The target is GlmU, the bifunctional bacterial N-acetylglucosamine-1-phosphate uridyltransferase/glucosamine-1-phosphate acetyltransferase. Its binding site is a surface of strands and loops where hydrophobic side chains lie among charged ones.

Target sequence: MGADGKLGAFVEVKNSTIGTGTKVPHLTYVGDADIGEYSNIGASSVFVNYDGTSKRRTTVGSHVRTGSDTMFVAPVTIGDGAYTGAGTVVREDVPPGALAVSAGPQRNIENWVQRKRPGSPAAQASKRASEMACQQPTQPPDADQTP

Starting 94-residue minibinder: SRFDDVLRVLRAVTRVISVLFYEKITPEQRRLFDEGKERLKNVDPDDALAVYELADLYDRILNAVGHLMGDFGETMKRWIREFMRQIEAYMRSQ

In silico complex, binder last:
Amino acid sequence: MGADGKLGAFVEVKNSTIGTGTKVPHLTYVGDADIGEYSNIGASSVFVNYDGTSKRRTTVGSHVRTGSDTMFVAPVTIGDGAYTGAGTVVREDVPPGALAVSAGPQRNIENWVQRKRPGSPAAQASKRASEMACQQPTQPPDADQTP
Amino acid sequence: SRFDDVLRVLRAVTRVISVLFYEKITPEQRRLFDEGKERLKNVDPDDALAVYELADLYDRILNAVGHLMGDFGETMKRWIREFMRQIEAYMRSQ
């Protein structure tokens, strides 16, 4: 125990789903959250699912990367390929591919991942989410185009 | 640090209360919380007894206000109590 500097592996997951390949590190509380595939949740993150009155859910997309100590205040949706800066308090929906930061009120810097991490899995995920949402008026999404 | 994990948990509790619940607790509860927050800021992270006493203070804070945080509050009480057991065992081994 002492030589490792570790007192135990503390992860609590309650009433939540976590997709394939998603990492949820130690000291993290996941309450009432649905997390997609291949996302990376920062250490010591908190999914705040109760506000003193009601339980609400958080949805996190695929290929999302959140900074350490991110706090998710339900109800909130984090789109595919989004990022958060360390210590961010997420109180509003984060669009696909956006970077959420809390220097002052929450800001979403839209399409951030496509500009700053082109070709990344997150960039691909955000691009597909935008195309599926409303960019193709009558064409169904091509299943074979999904990465 | 040997006690980094417990101190991170205490900081997480502090952040949740500060950001979301401070205006929902009584003045008496705020005084207890403010004491914990100040002591957490000043604790020697290598002093096992000081860390233990601080974890105990946070257990008392959560007994007073943890119900407002639902399952998160219950989980934090359980984690803090487990850390307290581990710190006590460490101190006995010295």
């Amino acid at each position: 125990m002492g030589a490792d500097g570790k007192l135990g592996a503390f992860v609590e997951v309650k009433n939540s789903t976590i997709g394939t390949g998603t990492k949820v590190p130690h000291l993290t509380y996941v309450g009432d959250a649905d997390i997609g595939e291949y996302s990376n949740i920062g250490a010591s993150s908190v999914f705040v699912n109760y506000d003193g009155t009601s339980k609400r859910r958080t949805t996190v997309g695929s290929h999302v990367r959140t900074g350490s100590d991110t706090m998710f205040v339900a109800p909130v949706t984090i789109g595919d390929g989004a990022y958060t800066g360390a210590g961010t308090v997420v109180r509003e929906d984060v669009p696909p591919g956006a970077l959420a930061v809390s220097a002052g009120p929450q800001r979403n810097i839209e399409n951030w991942v496509q500009r700053k991490r082109p070709g990344s899995p997150a960039a691909q995920a955000s691009k597909r989410a935008s195309e599926m949402a409303c960019q193709q008026p009558t064409q169904p999404p091509d299943a074979d185009q999904t990465p | 640090s040997r006690f980094d994990d417990v101190l991170r948990v205490l900081r997480a509790v502090t952040r949740v209360i500060s950001v979301l619940f401070y205006e929902k607790i009584t003045p008496e509860q705020r005084r207890l919380f403010d004491e914990g927050k100040e002591r957490l800021k000043n604790v020697d992270p290598d002093d096992a007894l000081a860390v233990y006493e601080l974890a105990d203070l946070y257990d008392r804070i959560l007994n007073a206000v943890g119900h407002l945080m639902g399952d998160f509050g219950e989980t934090m009480k359980r984690w803090i109590r487990e850390f307290m057991r581990q710190i006590e065992a460490y101190m006995r081994s010295q």

All structures and binding outcomes here are predicted, not measured. Binder residues are given by position, while names such as F10 always belong to the target. The binder engages mainly through helices 1 and 4. Each variant is compared with the reference, the best design so far.

We begin with R to K at position 8 (helix 1), which touches L27, and W to H at position 79 (helix 4), which covers F10, V11, E12 and L27. In silico, affinity declines relative to the reference. Lysine keeps L27, while histidine hydrogen-bonds to E12 but loses V11 and L27. The reduced hydrophobic coverage may outweigh the new bond.

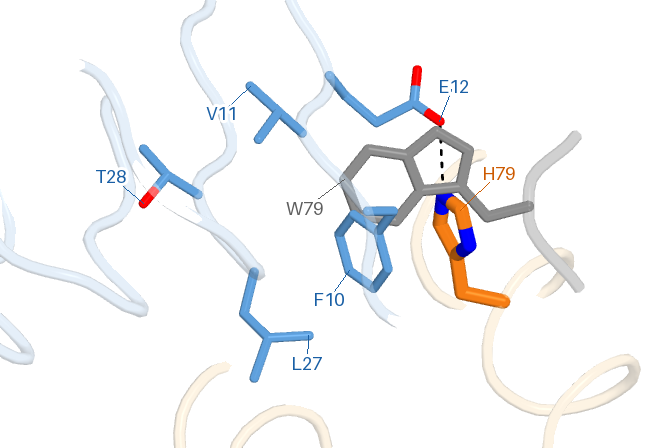
W to H at position 79, with the old side chain gray, the new one orange, and target residues including F10, E12 and L27 blue. Dashes in these pictures mark polar contacts in a single prediction; only those that persist from model to model count as bonds in the text.

The next variant changes W to F at position 79 and Q to Y at position 86, which grazes F10 from helix 4. Compared with the reference, it shows a predicted loss of affinity. Phenylalanine reaches only F10 and V11, and tyrosine finds no lasting partner. A single ring seems too small to replace the indole.

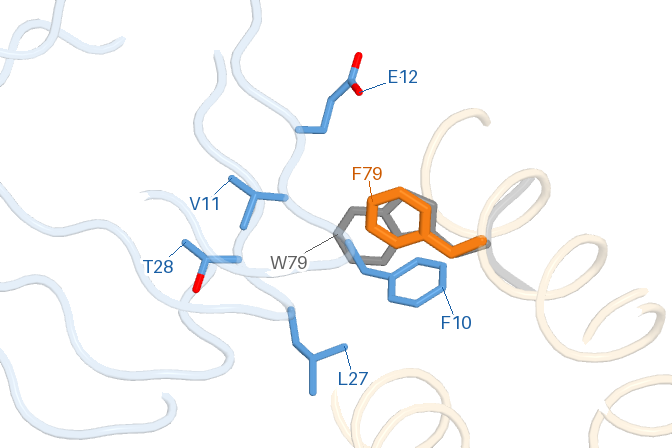
W to F at position 79, beside target F10, V11 and L27.

F to K at position 21 (helix 1) replaces a ring resting on D51, while D to N at position 71 (helix 4) replaces a salt-bridge partner of K55. Probably, the binder now holds the target less tightly. Lysine hydrogen-bonds to the Y50 backbone, but neutral asparagine only brushes K55, and position 72 loses its backbone bond to Y29. These polar losses may explain the result.

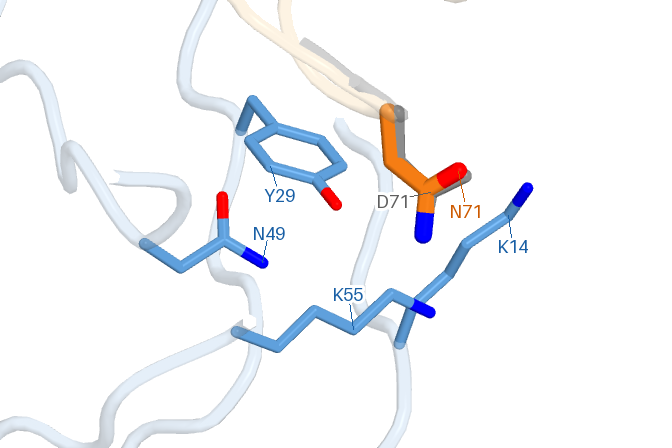
D to N at position 71, beside target K14, Y29 and K55.

Now take R to K at position 15 (helix 1), which hydrogen-bonds to the D69 and G87 backbones, with Q to R at position 86, near F10. Computed affinity improves, and this variant becomes the reference. Lysine keeps both bonds and adds packing against M71, while arginine settles on F10. Either could help, since both side chains offer a long nonpolar stem.

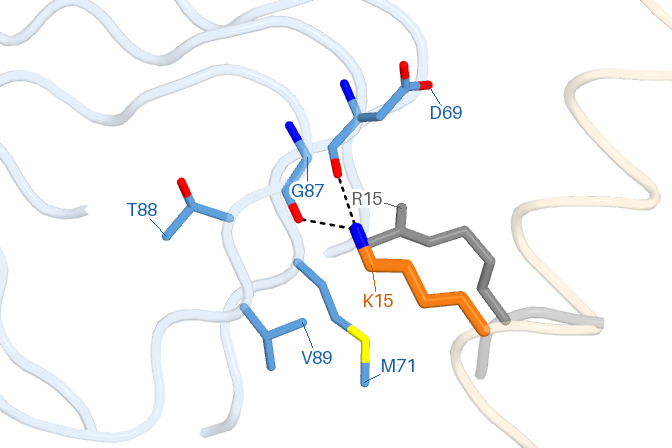
R to K at position 15, beside target D69, M71 and G87.

L to V at position 20 (helix 1) shortens a residue touching V48, M71 and V73. It comes with D to Y at position 59 (helix 3), outside the interface. The pair shows a predicted gain in affinity, and both changes join the reference. Valine lies against D51, position 16 gains V48, and tyrosine makes no steady contact. Helix 1 may seat better, though the contacts leave the gain largely unexplained.

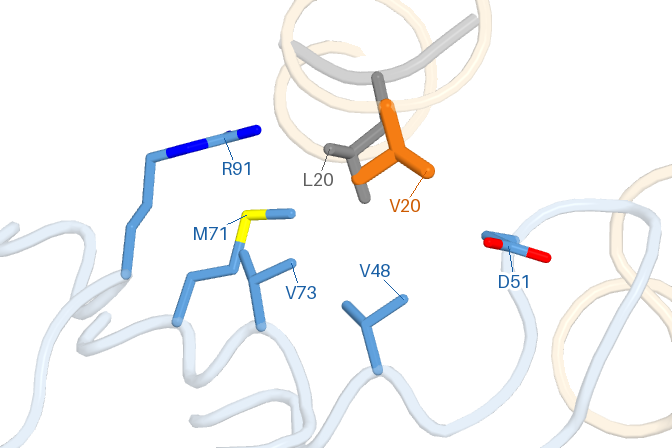
L to V at position 20, beside target V48, D51 and M71.

Next come K to Y at position 15, bonded to D69 and G87, and F to H at position 72 (helix 4), lying on Y29 and V46. Binding is expected to be far weaker. Tyrosine touches M71 and V89 and keeps the G87 bond, but loses D69. Histidine preserves the old contacts with a more polar ring. The lost bond and charge, or the added polarity, could be responsible.

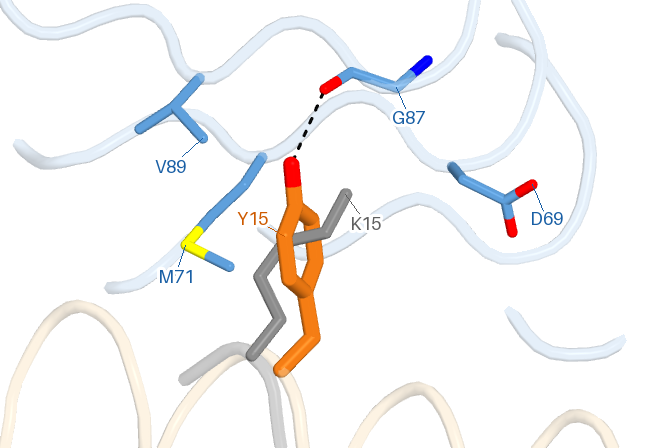
K to Y at position 15, beside target D69, G87 and V89.

V to L at position 20, beside D51, is paired with K to R at position 24 (helix 1), which bonds to the D51 backbone. In silico, affinity falls. Arginine keeps that bond and leucine regains its earlier partners, but position 16 loses V48. This supports a preference for valine, although neither comparison isolates it.

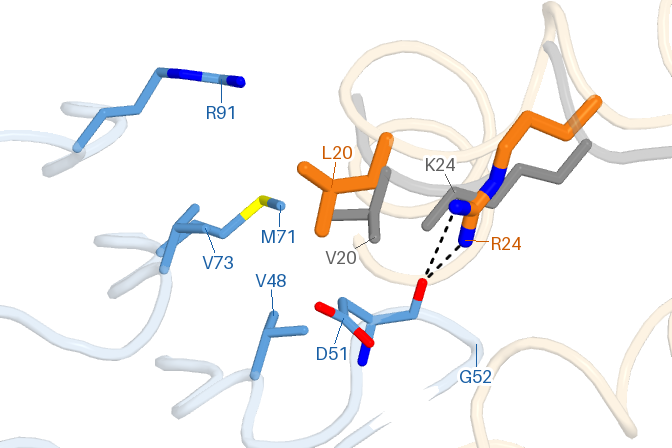
V to L at position 20 and K to R at position 24, beside target V48, D51 and M71.

Consider V to M at position 9 (helix 1), barely reaching L27, and T to W at position 75 (helix 4), against E12 and Y29. Against the reference, the modelled loss of affinity is large. Both new residues contact L27, and tryptophan adds T28, yet the backbone bond from position 72 to Y29 disappears. The extra bulk may displace helix 4.

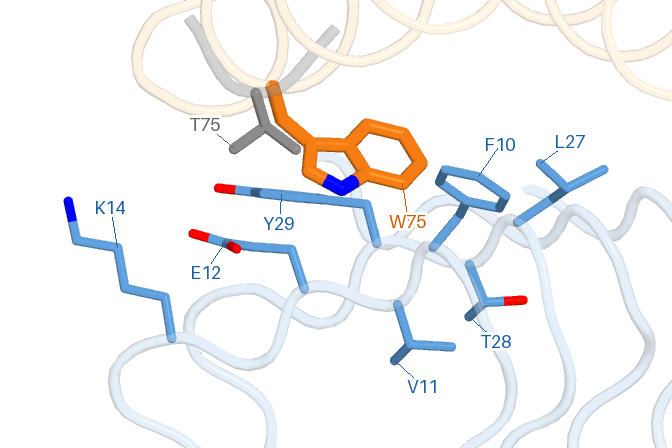
T to W at position 75, beside target E12, L27 and Y29.

T to M at position 75 revisits the contact with E12 and Y29. With it comes W to T at position 79, whose indole also reaches T28 in this reference. The variant is predicted to bind far less tightly. Methionine adds V11, but threonine keeps only F10, and the Y29 backbone bond goes again. Crowding at 75 and lost coverage at 79 are both plausible causes.

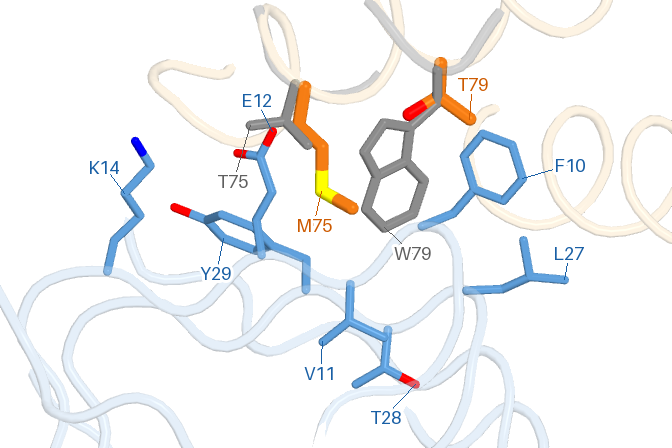
W to T at position 79 and T to M at position 75, beside target F10, E12 and Y29.

F to G at position 21, on D51, accompanies W to F at position 79, spanning the F10 and L27 patch. Computed affinity drops sharply. Glycine has no steady contact, phenylalanine keeps only F10 and V11, and positions 16 and 20 lose V48 and D51 respectively. Both helices appear to loosen, with glycine perhaps also destabilizing helix 1.

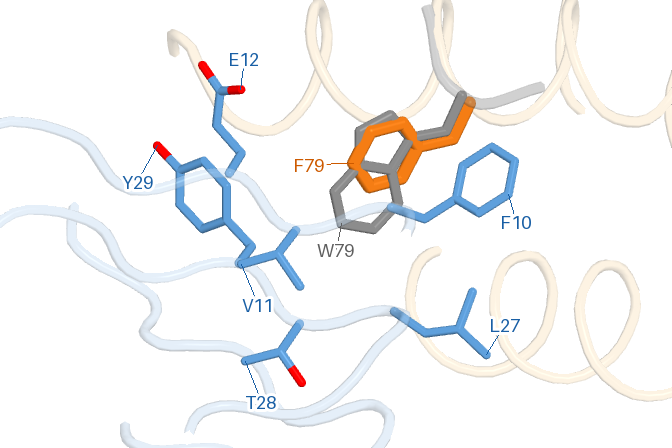
W to F at position 79, beside target F10, V11 and T28.

R to K at position 78 (helix 4), salt-bridged to E12 and close to K14, is combined with W to A at position 79, over the adjoining patch. The binder shows a large predicted loss of affinity. Lysine disengages, alanine touches only F10, and positions 82 and 83 leave F10. Keeping the charge apparently cannot hold this stretch in place when both side chains shrink.

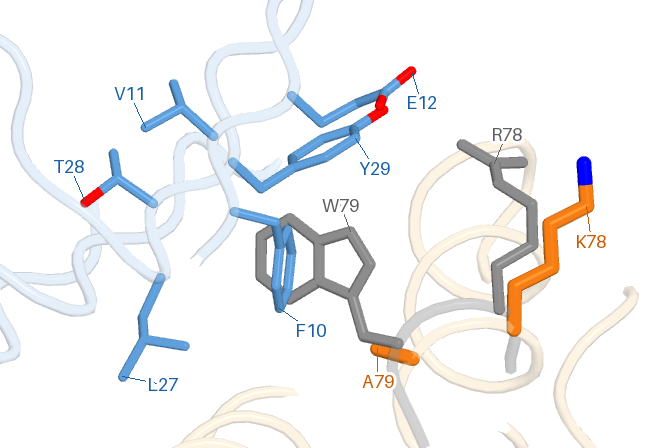
W to A at position 79 and R to K at position 78, beside target F10, E12 and L27.

On helix 1, we change V to A at position 16, touching V46, V48 and M71, and at position 20, touching D51. Much looser binding is expected. The first alanine keeps only M71 and the second loses contact. Although position 21 picks up V48 and Y50, methyl groups seem too small to fill this surface.

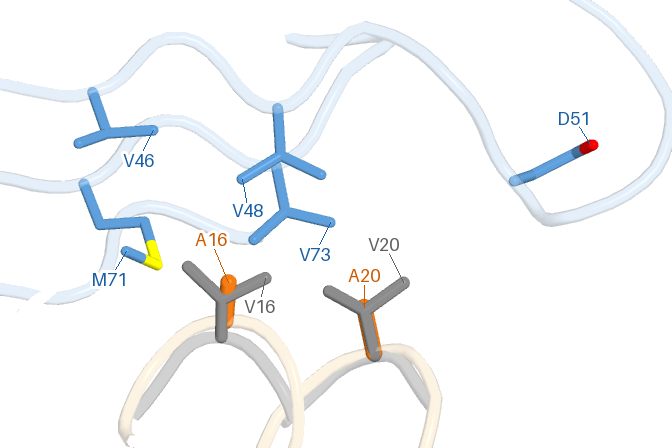
V to A at positions 16 and 20, beside target V46, V48, D51 and M71.

F to Y at position 72, on Y29 and V46, comes with W to Y at position 79, on the F10 patch. In silico, affinity declines. Position 72 keeps its contacts, whereas position 79 retains only F10, making the missing indole the likelier cause.

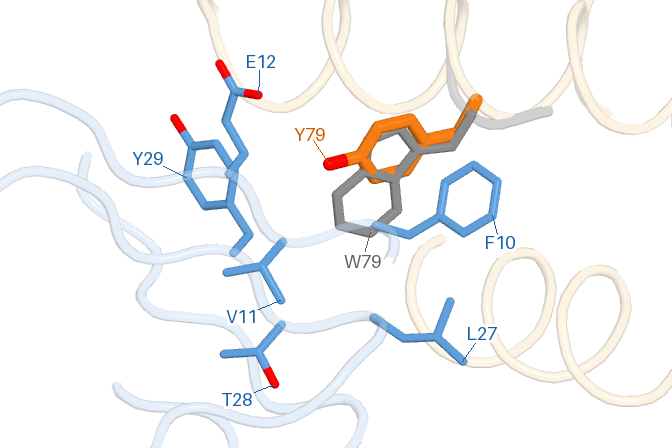
W to Y at position 79, beside target F10, E12 and L27.

R to Q at position 8 replaces an arginine that now touches L27, hydrogen-bonds to S44 and pairs with D69. Alongside it, E to G at position 82 (helix 4) replaces a residue on F10. Modelled affinity is far below that of the reference. Glutamine keeps L27 and S44 but loses the salt bridge, and glycine leaves F10. Either loss could matter, as could a more flexible helix.

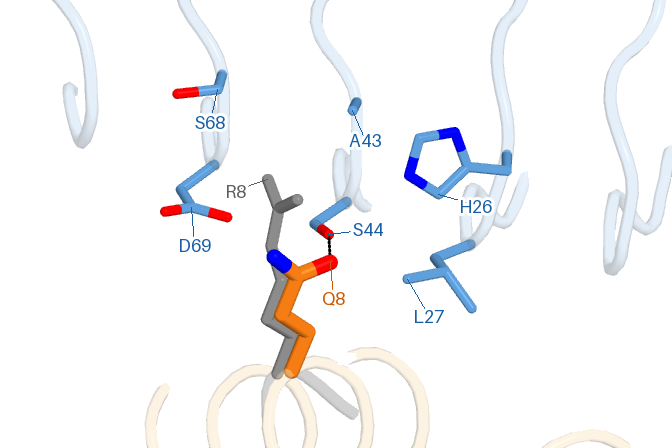
R to Q at position 8, beside target L27, S44 and D69.

L to F at position 68 (helix 3), whose backbone bonds to that of G52, is paired with F to Y at position 72, on Y29 and V46. The binder is predicted to hold about as tightly, and the reference stays. Both positions keep their contacts, probably because backbone bonds can tolerate side-chain swaps and tyrosine retains the benzene ring.

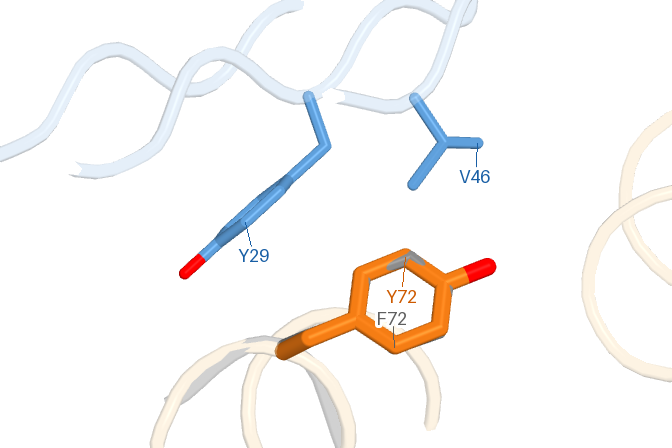
F to Y at position 72, beside target Y29 and V46.

R to P at position 8, the partner of L27, S44 and D69, accompanies A to N at position 12 (helix 1), which skims V46. Computed affinity declines. Asparagine bonds to the S44 backbone and meets V46, but proline keeps only L27, and position 15 loses its G87 bond. The lost polar contacts, and perhaps helix distortion by proline, seem to outweigh the additions.

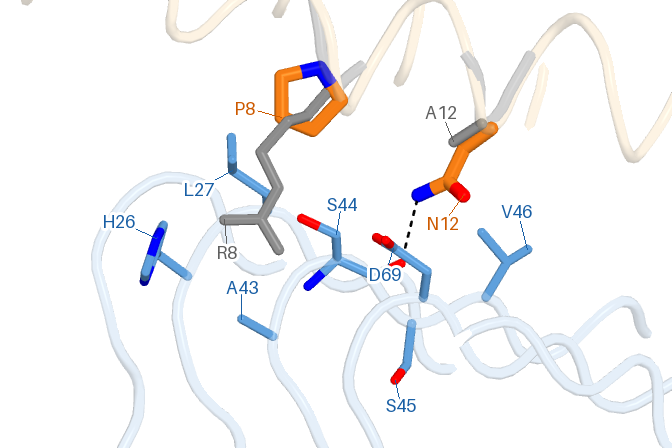
R to P at position 8 and A to N at position 12, beside target S44, V46 and D69.

The best design carries R to K at position 15, L to V at 20, D to Y at 59 and Q to R at 86. It is predicted to bind far better than the start, with a confidently modelled interface.

Final sequence: SRFDDVLRVLRAVTKVISVVFYEKITPEQRRLFDEGKERLKNVDPDDALAVYELADLYYRILNAVGHLMGDFGETMKRWIREFMRRIEAYMRSQ

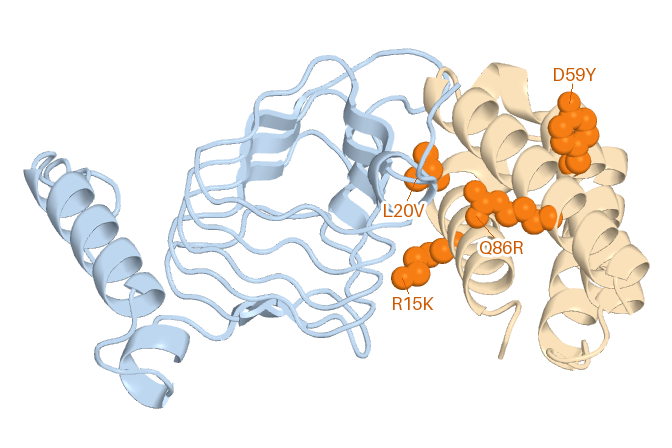
The final complex, with the target pale blue, the binder pale orange and the changed side chains as orange spheres.

On helix 4, the predictions favor tryptophan at 79 to span F10, V11, E12, L27 and T28. Every variant replacing it fares worse, though each carries a second change. They also favor compact threonine at 75, phenylalanine or possibly tyrosine at 72, aspartate at 71 for K55, arginine at 78 for E12, and side chains that reach F10 from 82, 83 and 86.

On helix 1, they favor arginine at 8 and lysine at 15 near D69, valines at 16 and 20, and phenylalanine at 21. Hydrogen bonds from 24 and 68 to the backbone of D51 and G52 complete the interface. The predictions argue against smaller residues at 79, bulk at 75, alanines at 16 and 20 together, neutral replacements for salt-bridge partners, and glycine or proline in the contacting helices.